Mutational analysis of a nanobody designed against a Vagococcus protein

Target, a DUF2187 domain-containing protein from Vagococcus: MIGVNKDNVELGEKYNCKTSLLEREFSGTIIAKYENTCIVELLSCAFEDSQKALEYNNRFVIGFNDLA

Starting nanobody (both chains numbered sequentially): QVQLQESGGGLVAAGGSLRLSCAASGNVSNINTTGWYRQAPGKERELVASILDLDLTHYADSVKGRFTISRDNAKNTVYLAMASLKPEDTAVYYCAAQELIRSSGSGRGARWNHYWGQGTQVTVSS

All structures and binding effects described here were computed, not measured.

1. The modeled complex suggested that S50E tightened binding relative to the starting nanobody. Binder Ser50, in CDR2, had contacted only target Phe47. Glutamate kept that contact, reached Ala46 and hydrogen-bonded to the Phe47 backbone, so its greater reach and polar tip probably accounted for the gain. This mutant became the working design.

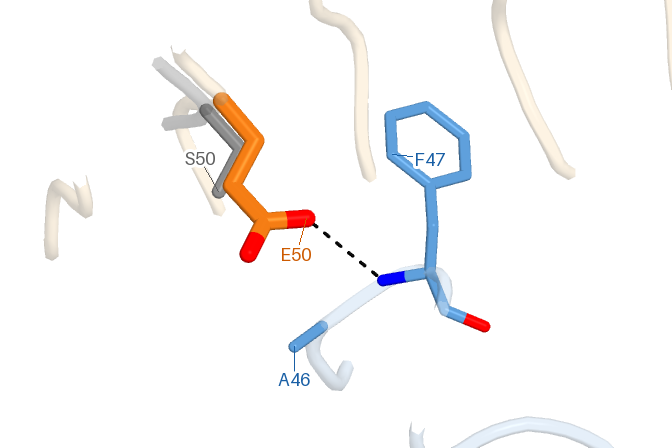
S50E beside target Ala46 and Phe47, with the old side chain in gray, the new in orange and target residues in blue. Here and below, any dashes link polar atoms that lie close in one sampled model; a bond that most other predictions lack is treated as absent in the text.

2. The predicted effect of N32S/H58D, judged against the working design, was neutral. In CDR1, Ser32 still met target Ser44 but lost the asparagine's contact and backbone hydrogen bond with Leu43. In CDR2, Asp58 added a salt bridge to the histidine's existing contact with target Arg24. Gain and loss may have canceled, and neither mutation was kept.

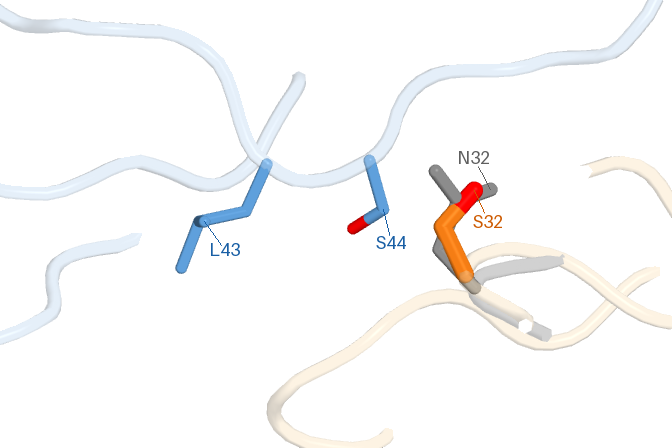
N32S with target Leu43 and Ser44.

3. N32L/D53W/L54I/A110G was predicted to give a poorer binder than the working design. Leu32 retained only nonpolar contact with target Leu43. In CDR2, Trp53 lay against target Lys14 and Leu43 but gave up the Lys14 salt bridge, and Ile54 no longer reached target Asn16. Position 110, in CDR3, remained peripheral. No single cause could be assigned, and the mutant was discarded.

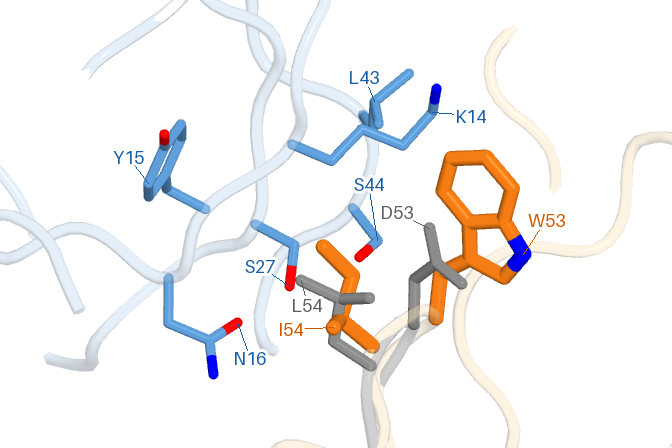
D53W and L54I with target Lys14, Tyr15, Asn16, Ser27, Leu43 and Ser44.

4. Modeling suggested that L52Q left binding essentially unchanged. Like leucine, this CDR2 glutamine rested against target Ser44 and Cys45, and it added hydrogen bonds to Ser44 and the Glu25 backbone. These may only have repaid the cost of removing water from an amide. Leu52 was retained.

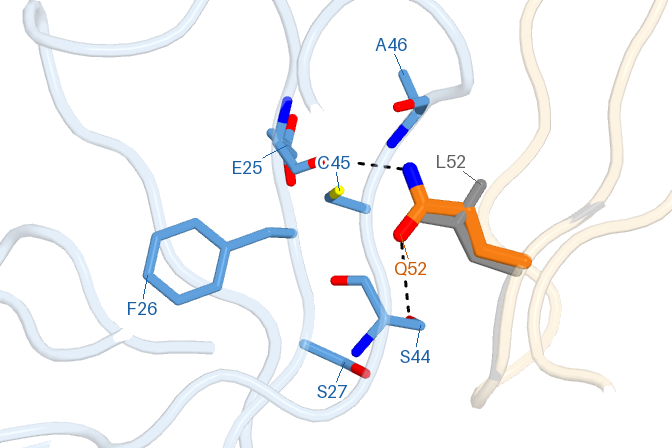
L52Q with target Glu25, Phe26, Ser27, Ser44, Cys45 and Ala46.

5. The computed effect of T33D/G35L/E50Y/R102H was a large reduction in binding. Tyr50 lost both the contact and the hydrogen bond with target Phe47, while Asp33 in CDR1 exchanged Phe47 for Ser44. Leu35 and binder His114 and Trp116 met Phe47 instead, suggesting that bulkier residues had rearranged its surroundings. In CDR3, His102 lost the arginine's salt bridge to target Glu41 and its hydrogen bond to the Leu42 backbone. Binder Asn32 also disengaged. Nothing was carried forward.

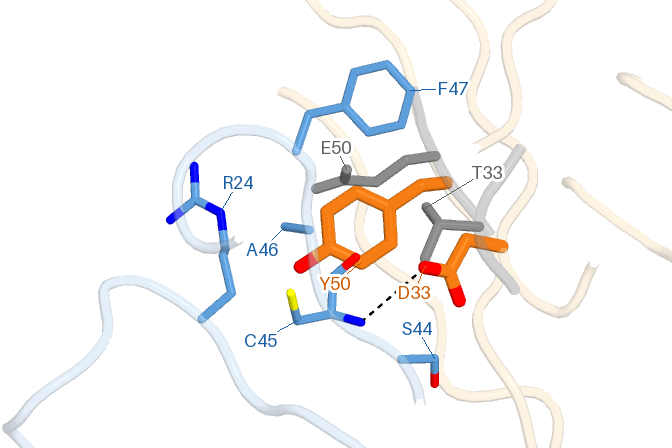
T33D and E50Y with target Arg24, Ser44, Cys45, Ala46 and Phe47.

6. L100T was expected to be a weaker binder than the working design. Leu100, in CDR3, had leaned on target Asn58, which threonine scarcely reached. The shorter side chain probably left this loop residue too exposed, and leucine was kept.

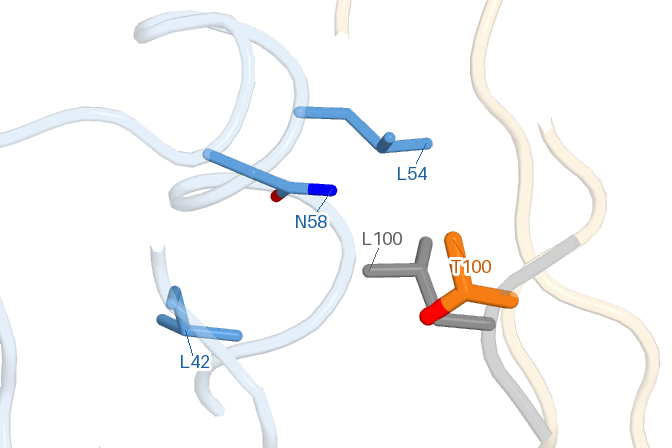
L100T with target Leu42, Leu54 and Asn58.

7. The model suggested that E50Q/L56M/H58R/R111Y greatly loosened binding, and the nanobody docked differently. Gln50 only grazed target Phe47, and Met56 lost the leucine's contacts with target Asn16 and Glu25. Arg58 left target Arg24 for a salt bridge with Glu23, possibly through like-charge repulsion, while Tyr111 stayed marginal. The shifted pose obscured individual contributions, and the mutant was set aside.

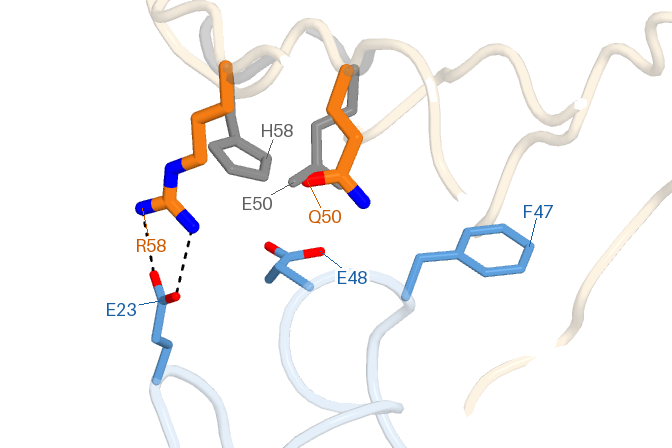
E50Q and H58R with target Glu23, Phe47 and Glu48, the old binder laid onto the new pose.

8. The predicted effect of L54R/R102K/S106N/G107Q was neutral. Arg54 kept contact with target Lys14 and Tyr15 and hydrogen-bonded to Asn16 and the Lys14 backbone, its long stem plausibly standing in for leucine. Lys102 preserved the salt bridge to target Glu41, though not the hydrogen bond to Leu42. Asn106 and Gln107, in CDR3, made no lasting contact. The working design was unchanged.

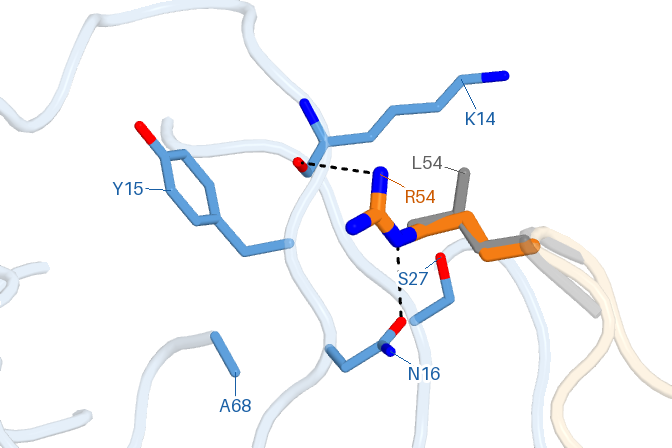
L54R with target Lys14, Tyr15, Asn16, Ser27 and Ala68.

9. N32D/R111L was predicted to be a poorer binder than the working design. Asp32 stayed against target Leu43 and Ser44 but lost the backbone hydrogen bond, while position 111 only brushed target Leu54 before and after. Since mutant 2 had lost the same bond without a net penalty, an unpaired negative charge was a more plausible cause, although R111L could have contributed. Both mutations were dropped.

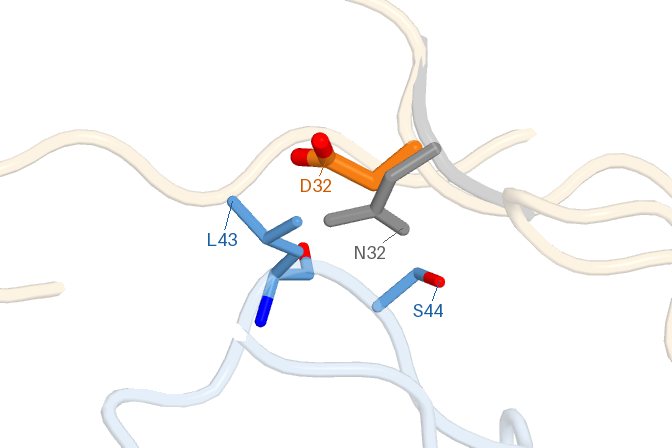
N32D with target Leu43 and Ser44.

10. The modeled complex suggested that L100M did not alter binding. Methionine maintained the contact with target Asn58, consistent with a need for reach. Binder Arg102 fitted less closely against target Glu41, as in mutant 6, so that change was unlikely to explain the threonine's penalty. Leu100 remained.

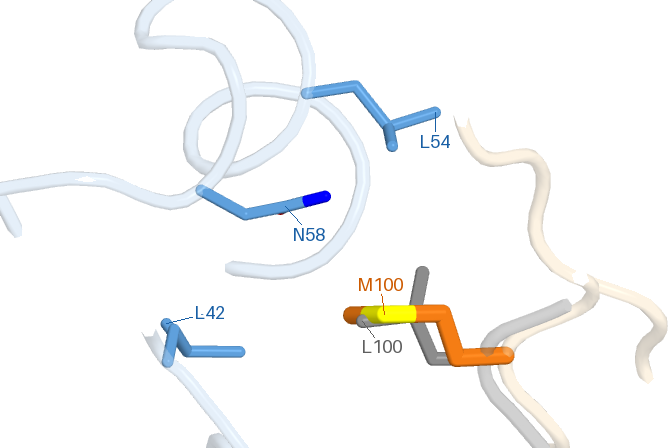
L100M with target Leu42, Leu54 and Asn58.

11. The computed effect of L54D was a reduction in binding. Binder Leu54 had spanned the target strand residues Lys14, Tyr15, Asn16 and Ser27, whereas aspartate engaged only Ser27, with a hydrogen bond. Binder Leu100 also lost target Asn58. A short, charged side chain apparently could not cover this surface as leucine or arginine had, and L54D was not adopted.

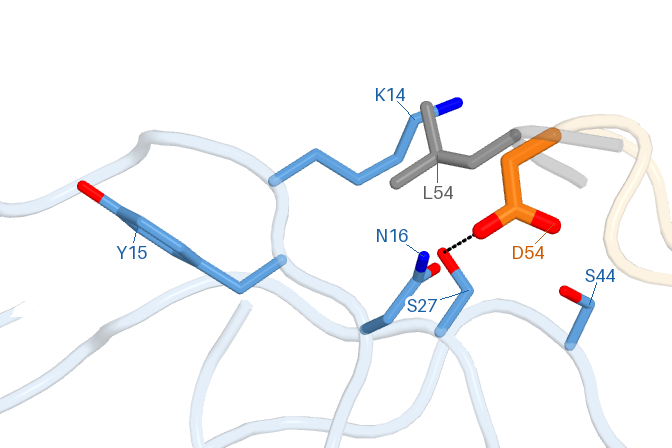
L54D with target Lys14, Tyr15, Asn16, Ser27 and Ser44.

12. A96L was expected to be on par with the working design. Alanine and leucine at this CDR3 position both contacted target Phe47, and the extra bulk found no new partner. Ala96 was retained.

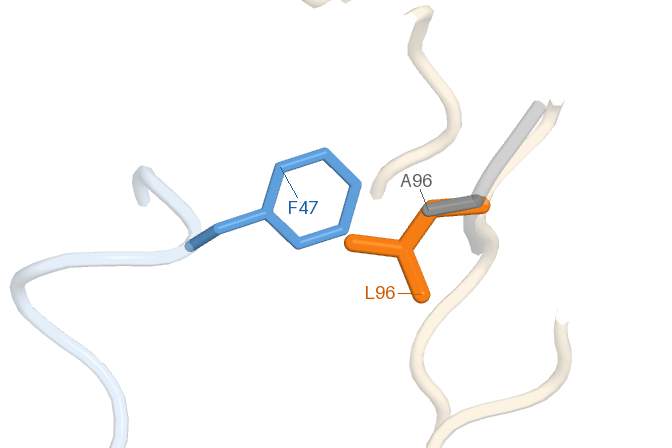
A96L with target Phe47.

13. Modeling suggested that N32A/H114Y strengthened binding. His114, in CDR3, had been barely within reach of target Ser50. Tyrosine met target Phe47 and hydrogen-bonded to the target's helical Ser50 and Gln51, making use of both ring and hydroxyl. Ala32 kept only target Ser44, and binder Leu47 and Leu54 lost target Phe47 and Ser27, respectively. The new contacts pointed to Tyr114, but it was not tested alone. This mutant became the working design.

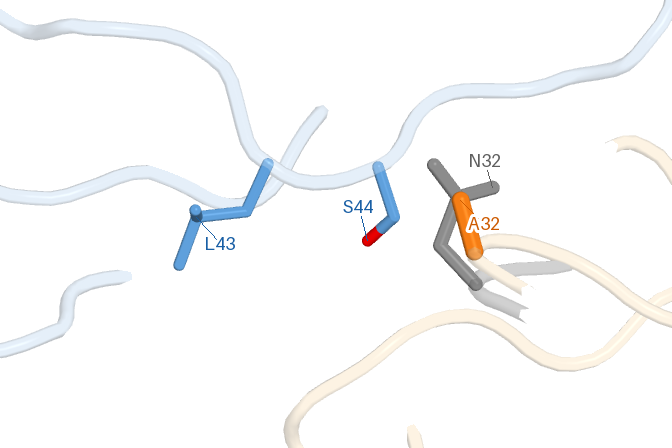
N32A with target Leu43 and Ser44.

14. The predicted effect of E50M/L52Q/D53E/W112D was a severe loss of binding, and no reliable complex could be modeled. Trp112, in CDR3, had lain against target Leu42, Cys45, Ser50 and Leu54 and hydrogen-bonded to the Ser50 backbone. A small carboxylate would poorly suit that largely nonpolar site, and methionine could not replace the polar tip of binder Glu50. L52Q had been tolerated alone and D53E preserved charge, making them weaker suspects. The mutant was discarded.

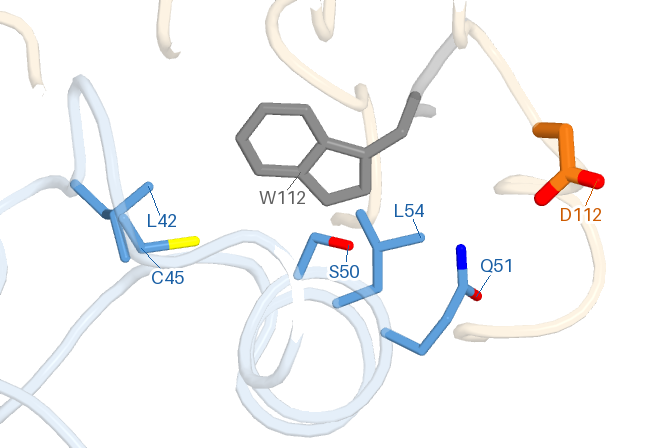
W112D with target Leu42, Cys45, Ser50, Gln51 and Leu54, the mutant laid onto the earlier design's pose.

15. D53V/Q98N/I101V/G107R was predicted to give a better binder than the working design. Val53 traded the salt bridge with target Lys14 for close contact with Leu43 and Ser44, keeping its main-chain hydrogen bond to Ser44. In CDR3, Asn98 still met target Phe47 but lost the bond to the Cys45 backbone, while Val101 and Arg107 had no stable partners. Binder Leu47 and Leu52 gained target Phe47 and Phe26, respectively, whereas binder Ala96 lost Phe47 and Tyr114 lost its bond to Gln51. Better nonpolar fit may have outweighed the lost polar contacts, though no mutation was isolated. All four were carried forward.

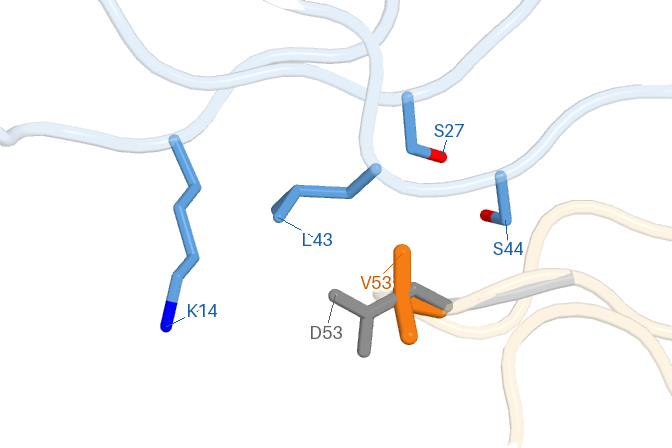
D53V with target Lys14, Ser27, Leu43 and Ser44.

16. The model suggested that L100H made no appreciable difference to binding. Histidine kept the contact with target Asn58 and added a hydrogen bond to it, while binder Trp112 lost contact with target Cys45. Reaching Asn58 again appeared sufficient, and Leu100 was kept.

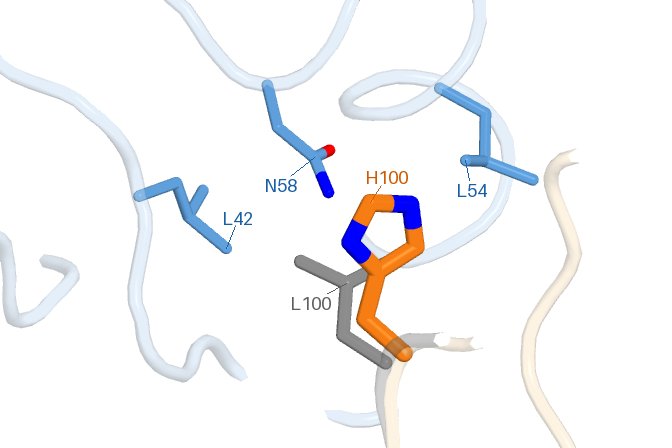
L100H with target Leu42, Leu54 and Asn58.

Mutant 15 was the best design overall, carrying N32A/S50E/D53V/Q98N/I101V/G107R/H114Y. It was predicted to bind far better than the starting nanobody, through a confidently modeled interface.

Final nanobody: QVQLQESGGGLVAAGGSLRLSCAASGNVSNIATTGWYRQAPGKERELVAEILVLDLTHYADSVKGRFTISRDNAKNTVYLAMASLKPEDTAVYYCAANELVRSSGSRRGARWNYYWGQGTQVTVSS

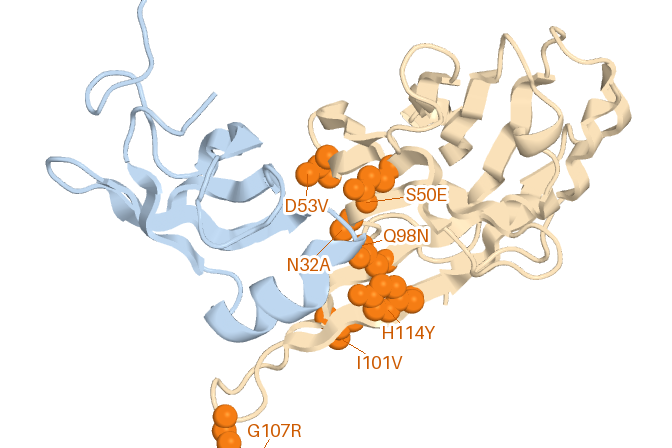
The final complex, with the target in pale blue, the binder in pale orange and side chains that differ from the start as orange spheres.

The predictions favored a binder that enclosed target Phe47, here with Thr33, Asn98 and framework Tyr37 and Leu47, and that hydrogen-bonded to the nearby backbone through Thr33 and Glu50. Among the gains, only Glu50 was established by a single mutation. The favored design also placed a large aromatic, Trp112, against target Leu42 and Leu54, Tyr114 beside target Ser50, and compact Ala32 and Val53 along target Ser44. Binder positions 54 and 100 appeared to need enough length to reach target Lys14 to Asn16 and target Asn58, respectively, and position 102 a positive charge facing target Glu41.

The predictions disfavored aspartate at binder position 54 and threonine at 100. On the less direct evidence of combined mutations, they also argued against aspartate at 32 or 112 and against replacing Glu50. Extra hydrogen bonds at 52 or 100 and extra bulk at 96 brought no predicted benefit.